Q: The target is an HTH arsR-type domain-containing protein, with this sequence: MEEKLKFIQKSELLKALAHPTRLCIVKDLMEKESNVTNIQECLDLPQSTVSQHLFKLKAAGIIKGERKGLEISYQVINDDIRKIIKILFP

The starting minibinder is: NLKEEFEEIAEEHIKKFARKNAQYKKRLKKADDDDAEEVYRYHKEFVERLVDEFMQKYNNFVDEADDEEEEDELEDILEEFFDKLSELL

Predicted starting complex, target first:
């Protein structure tokens, strides 16, 4: 019962990383917290595109946002994902 | 004006998400193994469709914007939309 759902949820977690842009975002956030503007400028992508990717990462439980004044600061909160990123980008 | 119209659309989508997300959490709690996958996948597809529909409306409003200030206002609403959805997760 609970075991089957765990496989589904872990699969969806990995699916959220299975995009070049989202993988890049997570890798960069491992090095330091950042906001939408910095991520947008670093990736050279429209803000709306970055916002959609950030939402998908938040929905999967990979990152969280914290409001700091007028901006939201993002950081990686999933320990399994941190380990995966370190394996892929030693 | 464009700002007020888009804010209302964003509120409508947030309310819909809140209702469906609450229903999803209840259904997932009660689901057995066989049903849990379907409940989970159906909700993920709903969320994707809701965001896609909202983004289409966002793009239409950006196309109608007259200047950079209006575009910036629409972007602020978009950010708030995703922020509120994230809080409800």
């Amino acid at each position: 019962m609970e075991e089957k759902l765990k496989f589904i949820q872990k699969s969806e977690l990995l699916k959220a990383l299975a995009h070049p842009t989202r993988l890049c975002i997570v890798k960069d956030l491992m090095e330091k917290e950042s906001n939408v503007t910095n991520i947008q400028e670093c990736l050279d992508l429209p803000q709306s595109t970055v916002s959609q990717h950030l939402f998908k990462l938040k929905a999967a439980g990979i990152i969280k946002g914290e409001r700091k004044g007028l901006e939201i600061s993002y950081q990686v909160i999933n320990d399994d994902i941190r380990k995966i990123i370190k394996i892929l980008f030693p | 004006n464009l700002k007020e119209e888009f804010e209302e659309i964003a509120e409508e989508h947030i309310k819909k998400f809140a209702r469906k997300n609450a229903q999803y959490k209840k259904r997932l709690k009660k689901a057995d193994d066989d049903d849990a996958e379907e409940v989970y996948r159906y909700h993920k597809e709903f969320v994707e469709r809701l965001v896609d529909e909202f983004m289409q409306k966002y793009n239409n409003f950006v196309d109608e914007a007259d200047d950079e200030e209006e575009e910036d206002e629409l972007e602020d609403i978009l950010e708030e939309f995703f922020d509120k959805l994230s809080e409800l997760l």

A: All structures and effects on binding here are computational predictions, not measurements.

Q: What consequence does Y40→N/F82→V/L85→M have for the binder's hold on the target?

A: Predicted binding becomes much weaker, with no reliable placement of the binder. Its Y40, on helix 2, lay against the target's I8, Q9 and E12. On helix 3, F82 covered the target's S51, Q52 and F55, and L85 also met F55. Losing both rings probably removes too much packing surface. The starting design stays.

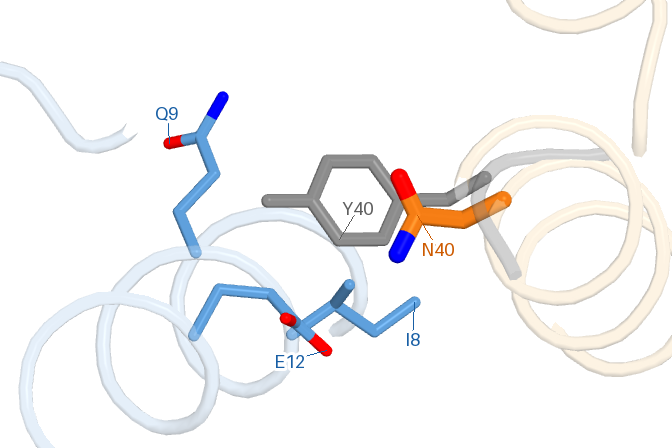
Y40→N beside the target's I8, Q9 and E12, with the old side chain gray, the new one orange and target residues blue. In every panel, a dashed line is a polar contact in that particular model; some don't hold up in repeat predictions, and the text doesn't count them.

Q: Is E75→T/L85→P likely to gain or lose affinity?

A: It is predicted to lose a great deal, and no dependable complex emerges. E75 only grazed the target's Q47, while L85 rested against its F55. Proline disrupts helices, making it the likelier culprit.

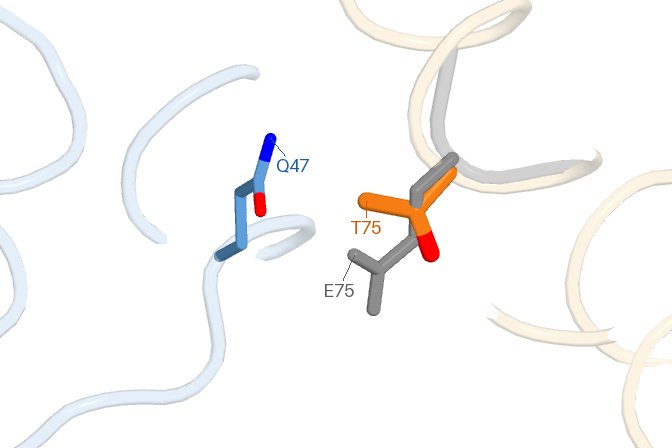
E75→T near the target's Q47.

Q: Does Y40→F/E75→D/E79→A give better affinity than the best design so far?

A: Yes, predicted affinity is better, and all three mutations carry forward. F40 keeps the tyrosine's contacts and adds the target's L5, a nonpolar neighbor suited to a ring without a hydroxyl. On helix 3, the shorter D75 hydrogen-bonds to the target's S48. A79 gives up hydrogen bonds to the target's Q47 and S51 but nestles against Q47 and S48, while the binder's D83 takes over bonding to S51. The gain comes despite a lost salt bridge between the binder's D34 and the target's K4, and no single mutation can be credited.

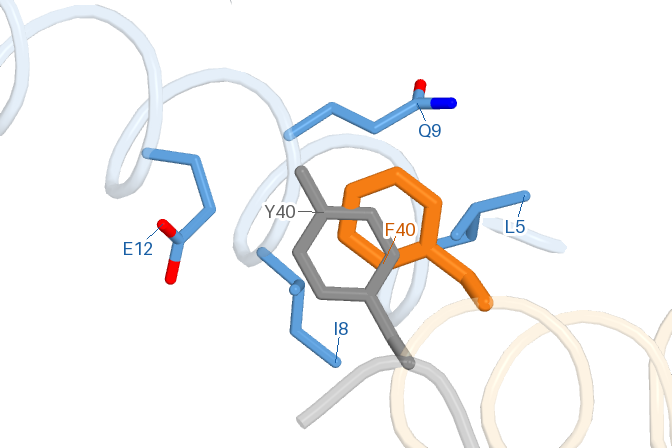
Y40→F among the target's L5, I8, Q9 and E12.

Q: How does F40→L/L78→Q/L85→F affect binding?

A: Modelled binding becomes far weaker, with no trustworthy pose, so the round 3 design stays. Leucine may underfill the ring's place along the target's L5 to E12. Glutamine makes the contact with the target's S48 polar, and phenylalanine may crowd its F55.

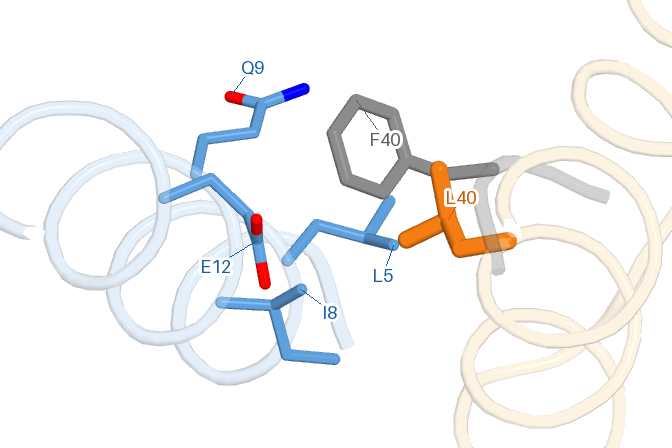
F40→L with the target's L5, I8, Q9 and E12.

Q: Would E37→T/F82→S gain or lose affinity?

A: A large loss is expected, and the binder finds no convincing position. E37, on helix 2, lay along the target's K4 and I8. Serine cannot replace the ring spanning the target's S51, Q52 and F55, echoing round 1, though threonine may contribute too.

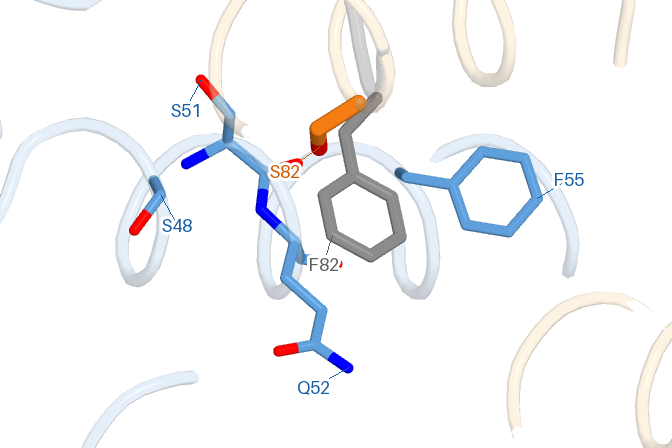
F82→S overlaid on the earlier pose, near the target's S51, Q52 and F55.

Q: Does F82→W/D83→N/E87→Q improve on the best design so far?

A: No, predicted affinity is poorer. W82 touches the same target residues as phenylalanine, and N83 keeps the hydrogen bond to the target's S51. But Q87, on helix 3, loses the salt bridge to the target's R67 and only skims I72, and the binder's V47 leaves the target's F55. The lost charge or the bulkier ring could be responsible.

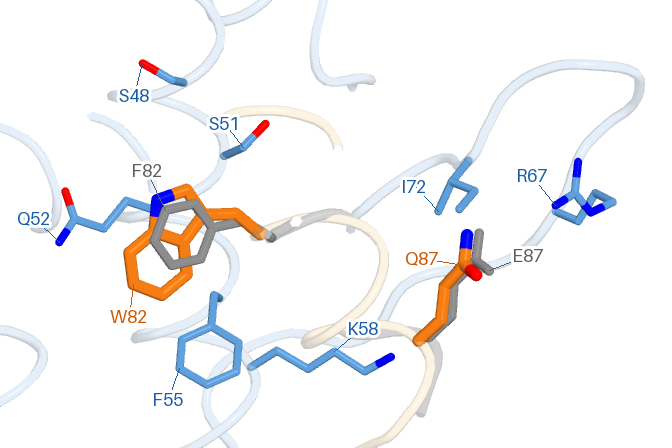
F82→W and E87→Q with the target's Q52, F55, K58, R67 and I72.

Q: What does K44→V/D83→N do to binding?

A: Predicted binding becomes stronger, and both mutations are kept. K44, on helix 2, formed a salt bridge with the target's E12 but sat close to its positive K15. Valine still touches E12 without that repulsion, and the binder's E48 now pairs with K15. N83 still bonds to the target's S51. Relief of the charge conflict is a plausible reason, though it is not isolated.

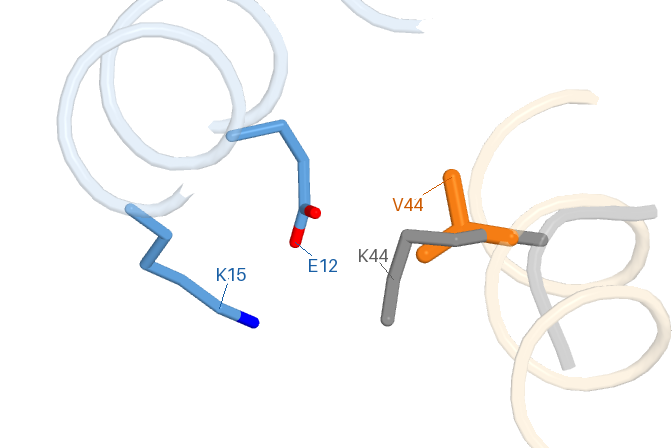
K44→V beside the target's E12 and K15.

Q: Is R41→M/S86→M likely to raise or lower affinity?

A: It is predicted to lower it sharply, so the round 7 design stays. M41, on helix 2, presses against the target's I8, which arginine only brushed. M86, on helix 3, keeps a backbone hydrogen bond to the target's K58 and spreads over S51, L54, F55, K58 and Y74. The binder's E37 loses the target's L5, but the contacts hardly explain such a drop.

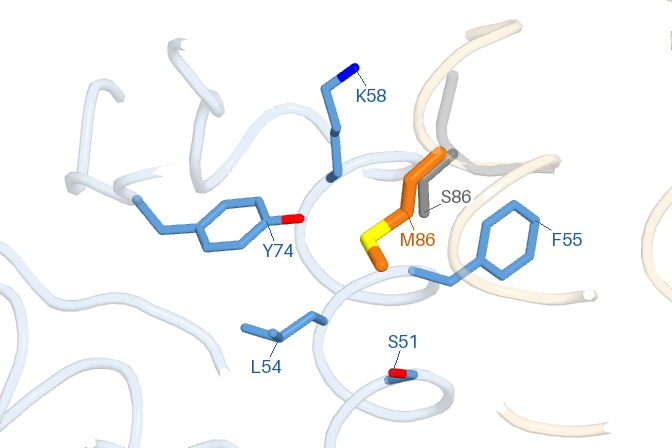
S86→M among the target's S51, L54, F55, K58 and Y74.

Q: Does F82→Y/S86→M beat the best design so far?

A: No, predicted affinity is about equal, and neither mutation is kept. Y82 retains the ring's contacts and adds a hydrogen bond to the target's Q52, while M86 again reaches its L54, F55, K58 and Y74. Since methionine is tolerated here, suspicion for round 8 shifts toward R41→M.

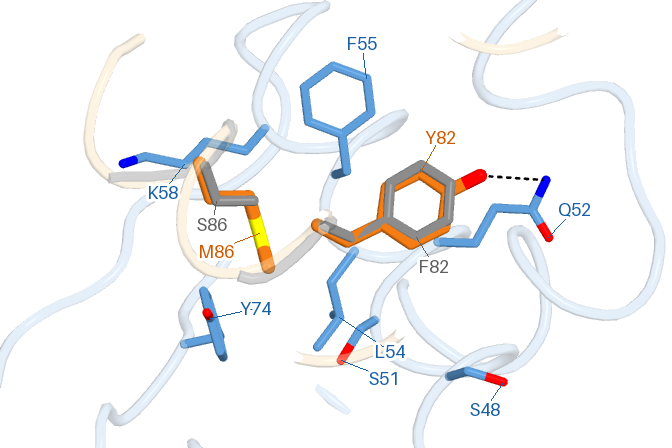
F82→Y and S86→M with the target's Q52, L54, F55, K58 and Y74.

Q: What follows for binding from F17→S/R41→L?

A: Computed binding becomes much weaker, and the pose is uncertain. F17, on helix 1, only just reached the target's F55, and R41 its I8. Such light contacts explain little; perhaps these residues support the binder's own fold.

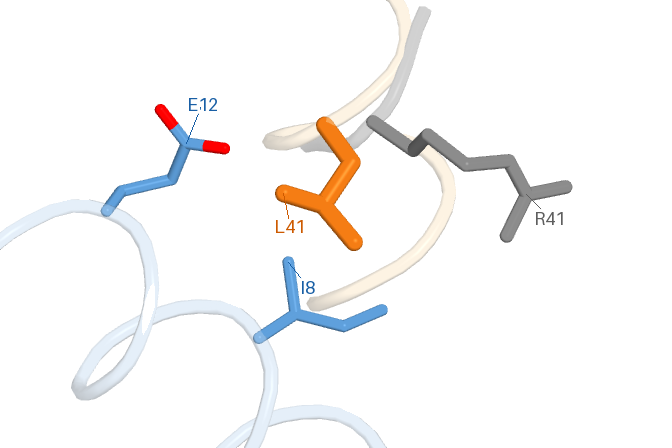
R41→L overlaid on the earlier pose, near the target's I8 and E12.

Q: Should V44→H/V51→S/D76→Y gain or lose affinity?

A: It is expected to lose heavily. H44 still touches the target's E12, and Y76, on helix 3, is as marginal to its Q47 as aspartate was. Serine at 51, on helix 2, loses only a faint touch on the target's F55. These small shifts leave the result unexplained.

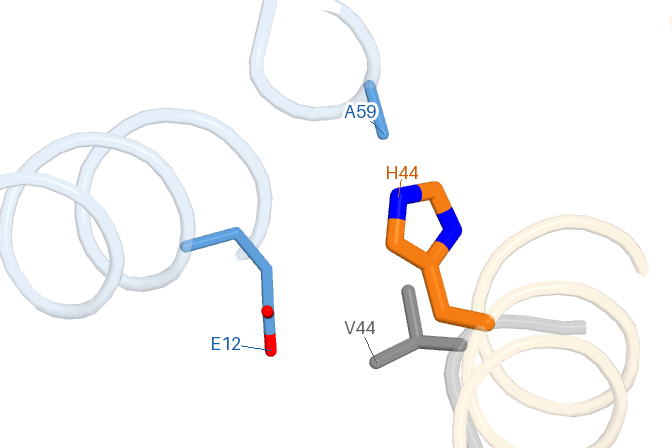
V44→H with the target's E12 and A59.

Q: Does E37→V/D75→S offer better affinity than the best design so far?

A: No, predicted affinity is far poorer. V37 keeps the target's K4 and L5 and adds I8, and S75 still hydrogen-bonds to its S48. The contacts show no cause, but both mutations remove a negative charge, which may matter beside a target lysine such as K4.

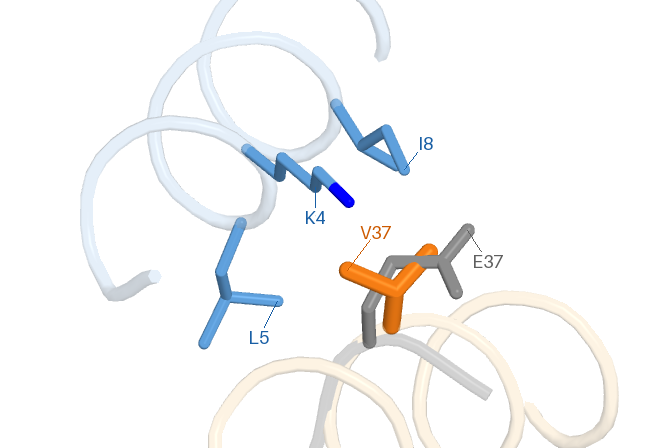
E37→V beside the target's K4, L5 and I8.

Q: How does binding respond to V44→H/D75→Y/A79→S?

A: It becomes much weaker in the prediction. Y75 trades the hydrogen bond to the target's S48 for bonds to Q47 and S51. Meanwhile S79 loses alanine's fit against Q47 and S48, H44 hardly reaches the target's E12, and the binder's E37 leaves its K4 and L5. The bulky tyrosine may shift the binder out of its seat, though histidine also featured in round 11's loss.

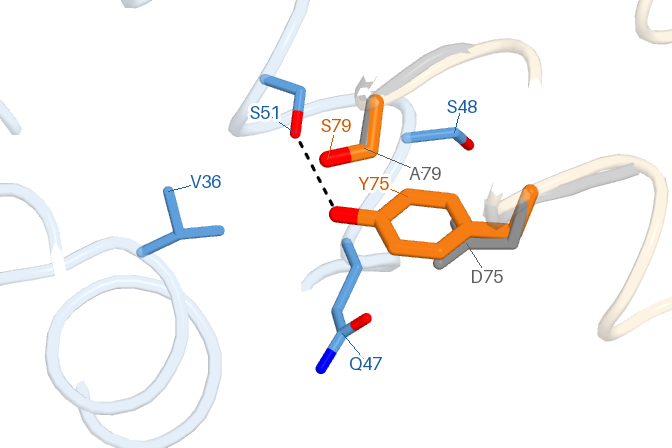
D75→Y and A79→S near the target's Q47, S48 and S51, with the old binder overlaid on the new pose.

Q: Is a gain or a loss likely with D33→H/D34→L/A79→Q?

A: A large loss is predicted, with no credible docking. The binder's loop residues D33 and D34 touched the target's E2 and M1, respectively. Glutamine may be too large for alanine's place against the target's Q47 and S48, but the starting design held glutamate there, so the loop mutations are suspects too.

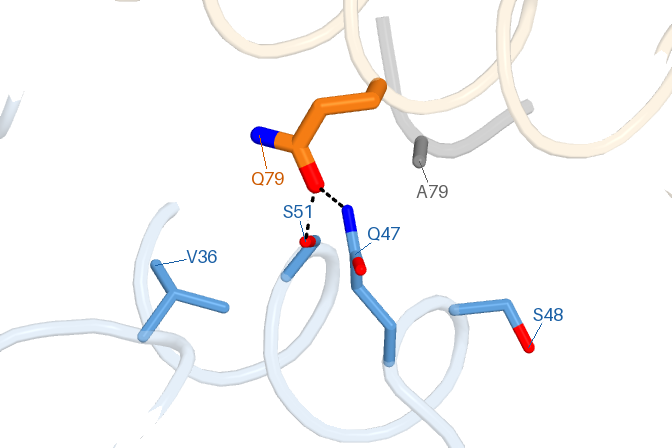
A79→Q near the target's Q47, S48 and S51.

Q: Does D33→K/F54→M/S86→M outdo the best design so far?

A: Yes, predicted affinity is better, and all three carry forward. D33 sat beside the target's equally negative E2, and lysine turns that repulsion into a salt bridge. M86 adds nonpolar contact with the target's L54, F55, K58 and Y74. Position 54 on the binder's helix 2 has no lasting target contact before or after, although the binder's F17 now settles against the target's F55. The credit belongs to the combination.

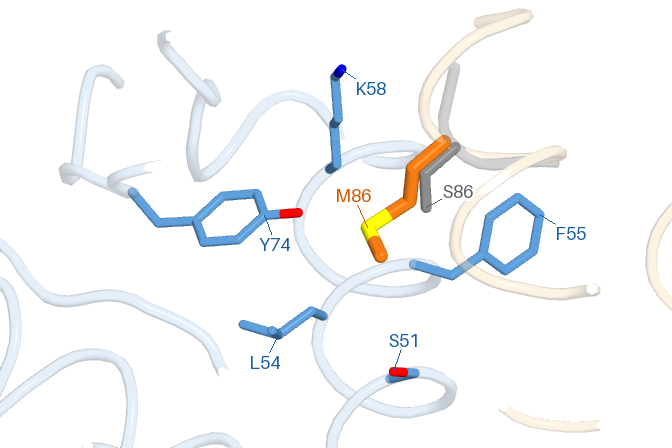
S86→M with the target's L54, F55, K58 and Y74.

Q: What effect does E64→R/F82→Y have on binding?

A: Predicted binding becomes far weaker. Y82 again adds a hydrogen bond to the target's Q52, and position 64, on helix 2, makes no stable target contact with either side chain. Tyrosine was tolerated in round 9, so the charge reversal or the changed background may be responsible; the contacts cannot say.

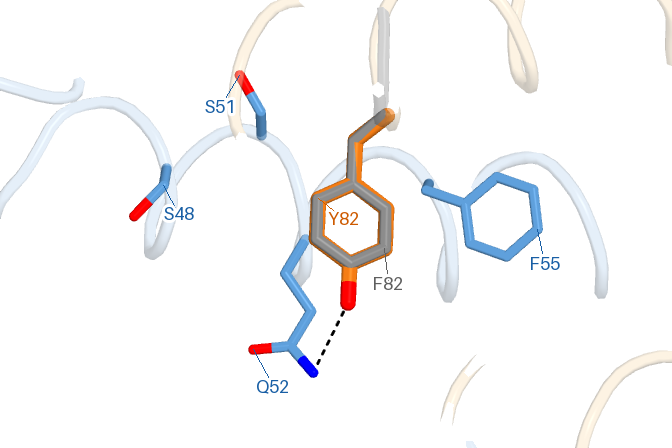
F82→Y beside the target's S51, Q52 and F55.

Q: Would N60→A/E64→R/F82→Y gain or lose affinity?

A: It is predicted to lose affinity, though less than in round 16. Y82 makes the same contacts, and the binder's F17 leaves the target's F55. The added N60→A, on helix 2, softens the loss without any lasting target contact, perhaps because alanine favors helices.

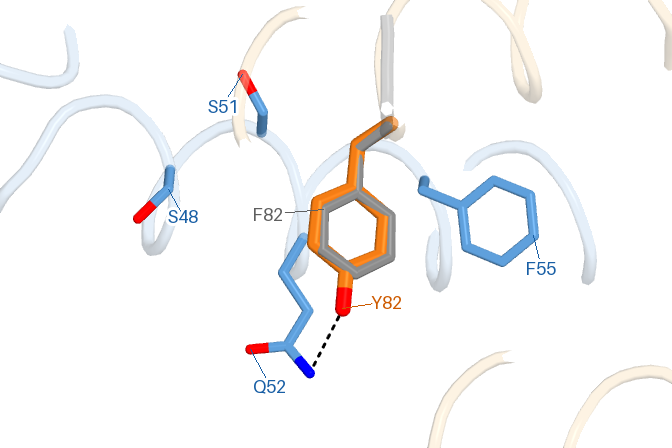
F82→Y with the target's S48, S51, Q52 and F55.

Q: Does E37→I/F82→I/M86→I give better affinity than the best design so far?

A: No, predicted affinity is far poorer, with no reliable complex. Branched isoleucine replaces the glutamate beside the target's K4, the ring against its F55 and the flexible methionine reaching its Y74. Being nonpolar is apparently not enough without the right shape and reach.

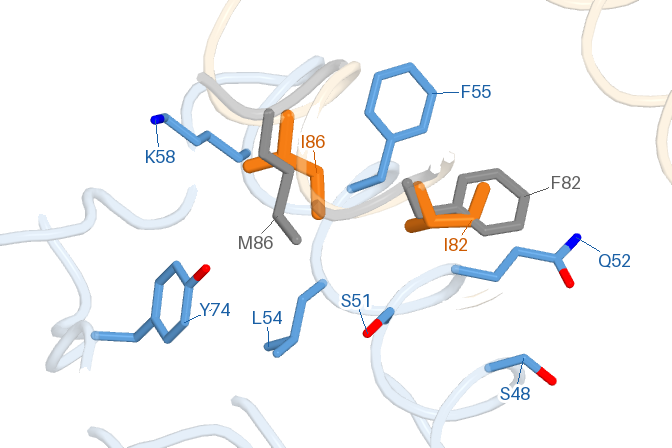
F82→I and M86→I overlaid on the earlier pose, near the target's Q52, L54, F55, K58 and Y74.

Q: Which design is best overall?

A: The round 15 design, which carries D33→K/Y40→F/K44→V/F54→M/E75→D/E79→A/D83→N/S86→M. It has a confidently modelled interface and is predicted to bind far better than the start.

Its sequence is: NLKEEFEEIAEEHIKKFARKNAQYKKRLKKADKDDAEEVFRYHVEFVERLVDEMMQKYNNFVDEADDEEEEDELDDILAEFFNKLMELL

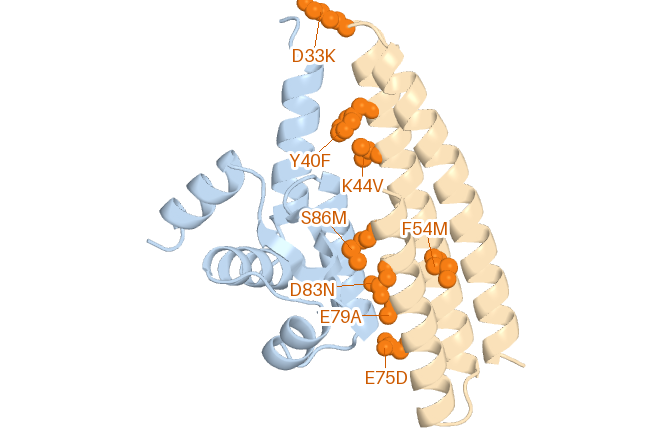
The final complex, with the target pale blue, the binder pale orange and side chains that differ from the start as orange spheres.

Q: What does this target want from a binder?

A: The predictions favor nonpolar cover on two patches. The binder's F40 lies over the target's L5, I8, Q9 and E12, while its F17, V47, F82, L85, M86 and L89 gather around the target's F55. Position 82 appears to need an aromatic ring, with phenylalanine the safest, and long, flexible methionine suits 86.

Around the target's Q47, S48 and S51, they favor the binder's small A79 and its L78, with short hydrogen-bonding side chains, D75 and N83. Matched charges complete the interface: the binder's K33 faces the target's E2, and its E48 faces K15, with neutral V44 nearby.

The predictions argue against like charges at those sites, proline in helix 3, and small or branched replacements for the rings. Variants replacing the binder's E37, R41 or E64 also fared poorly, though always alongside other mutations. Extra contacts alone are a poor guide, since several variants gained them and still lost predicted affinity.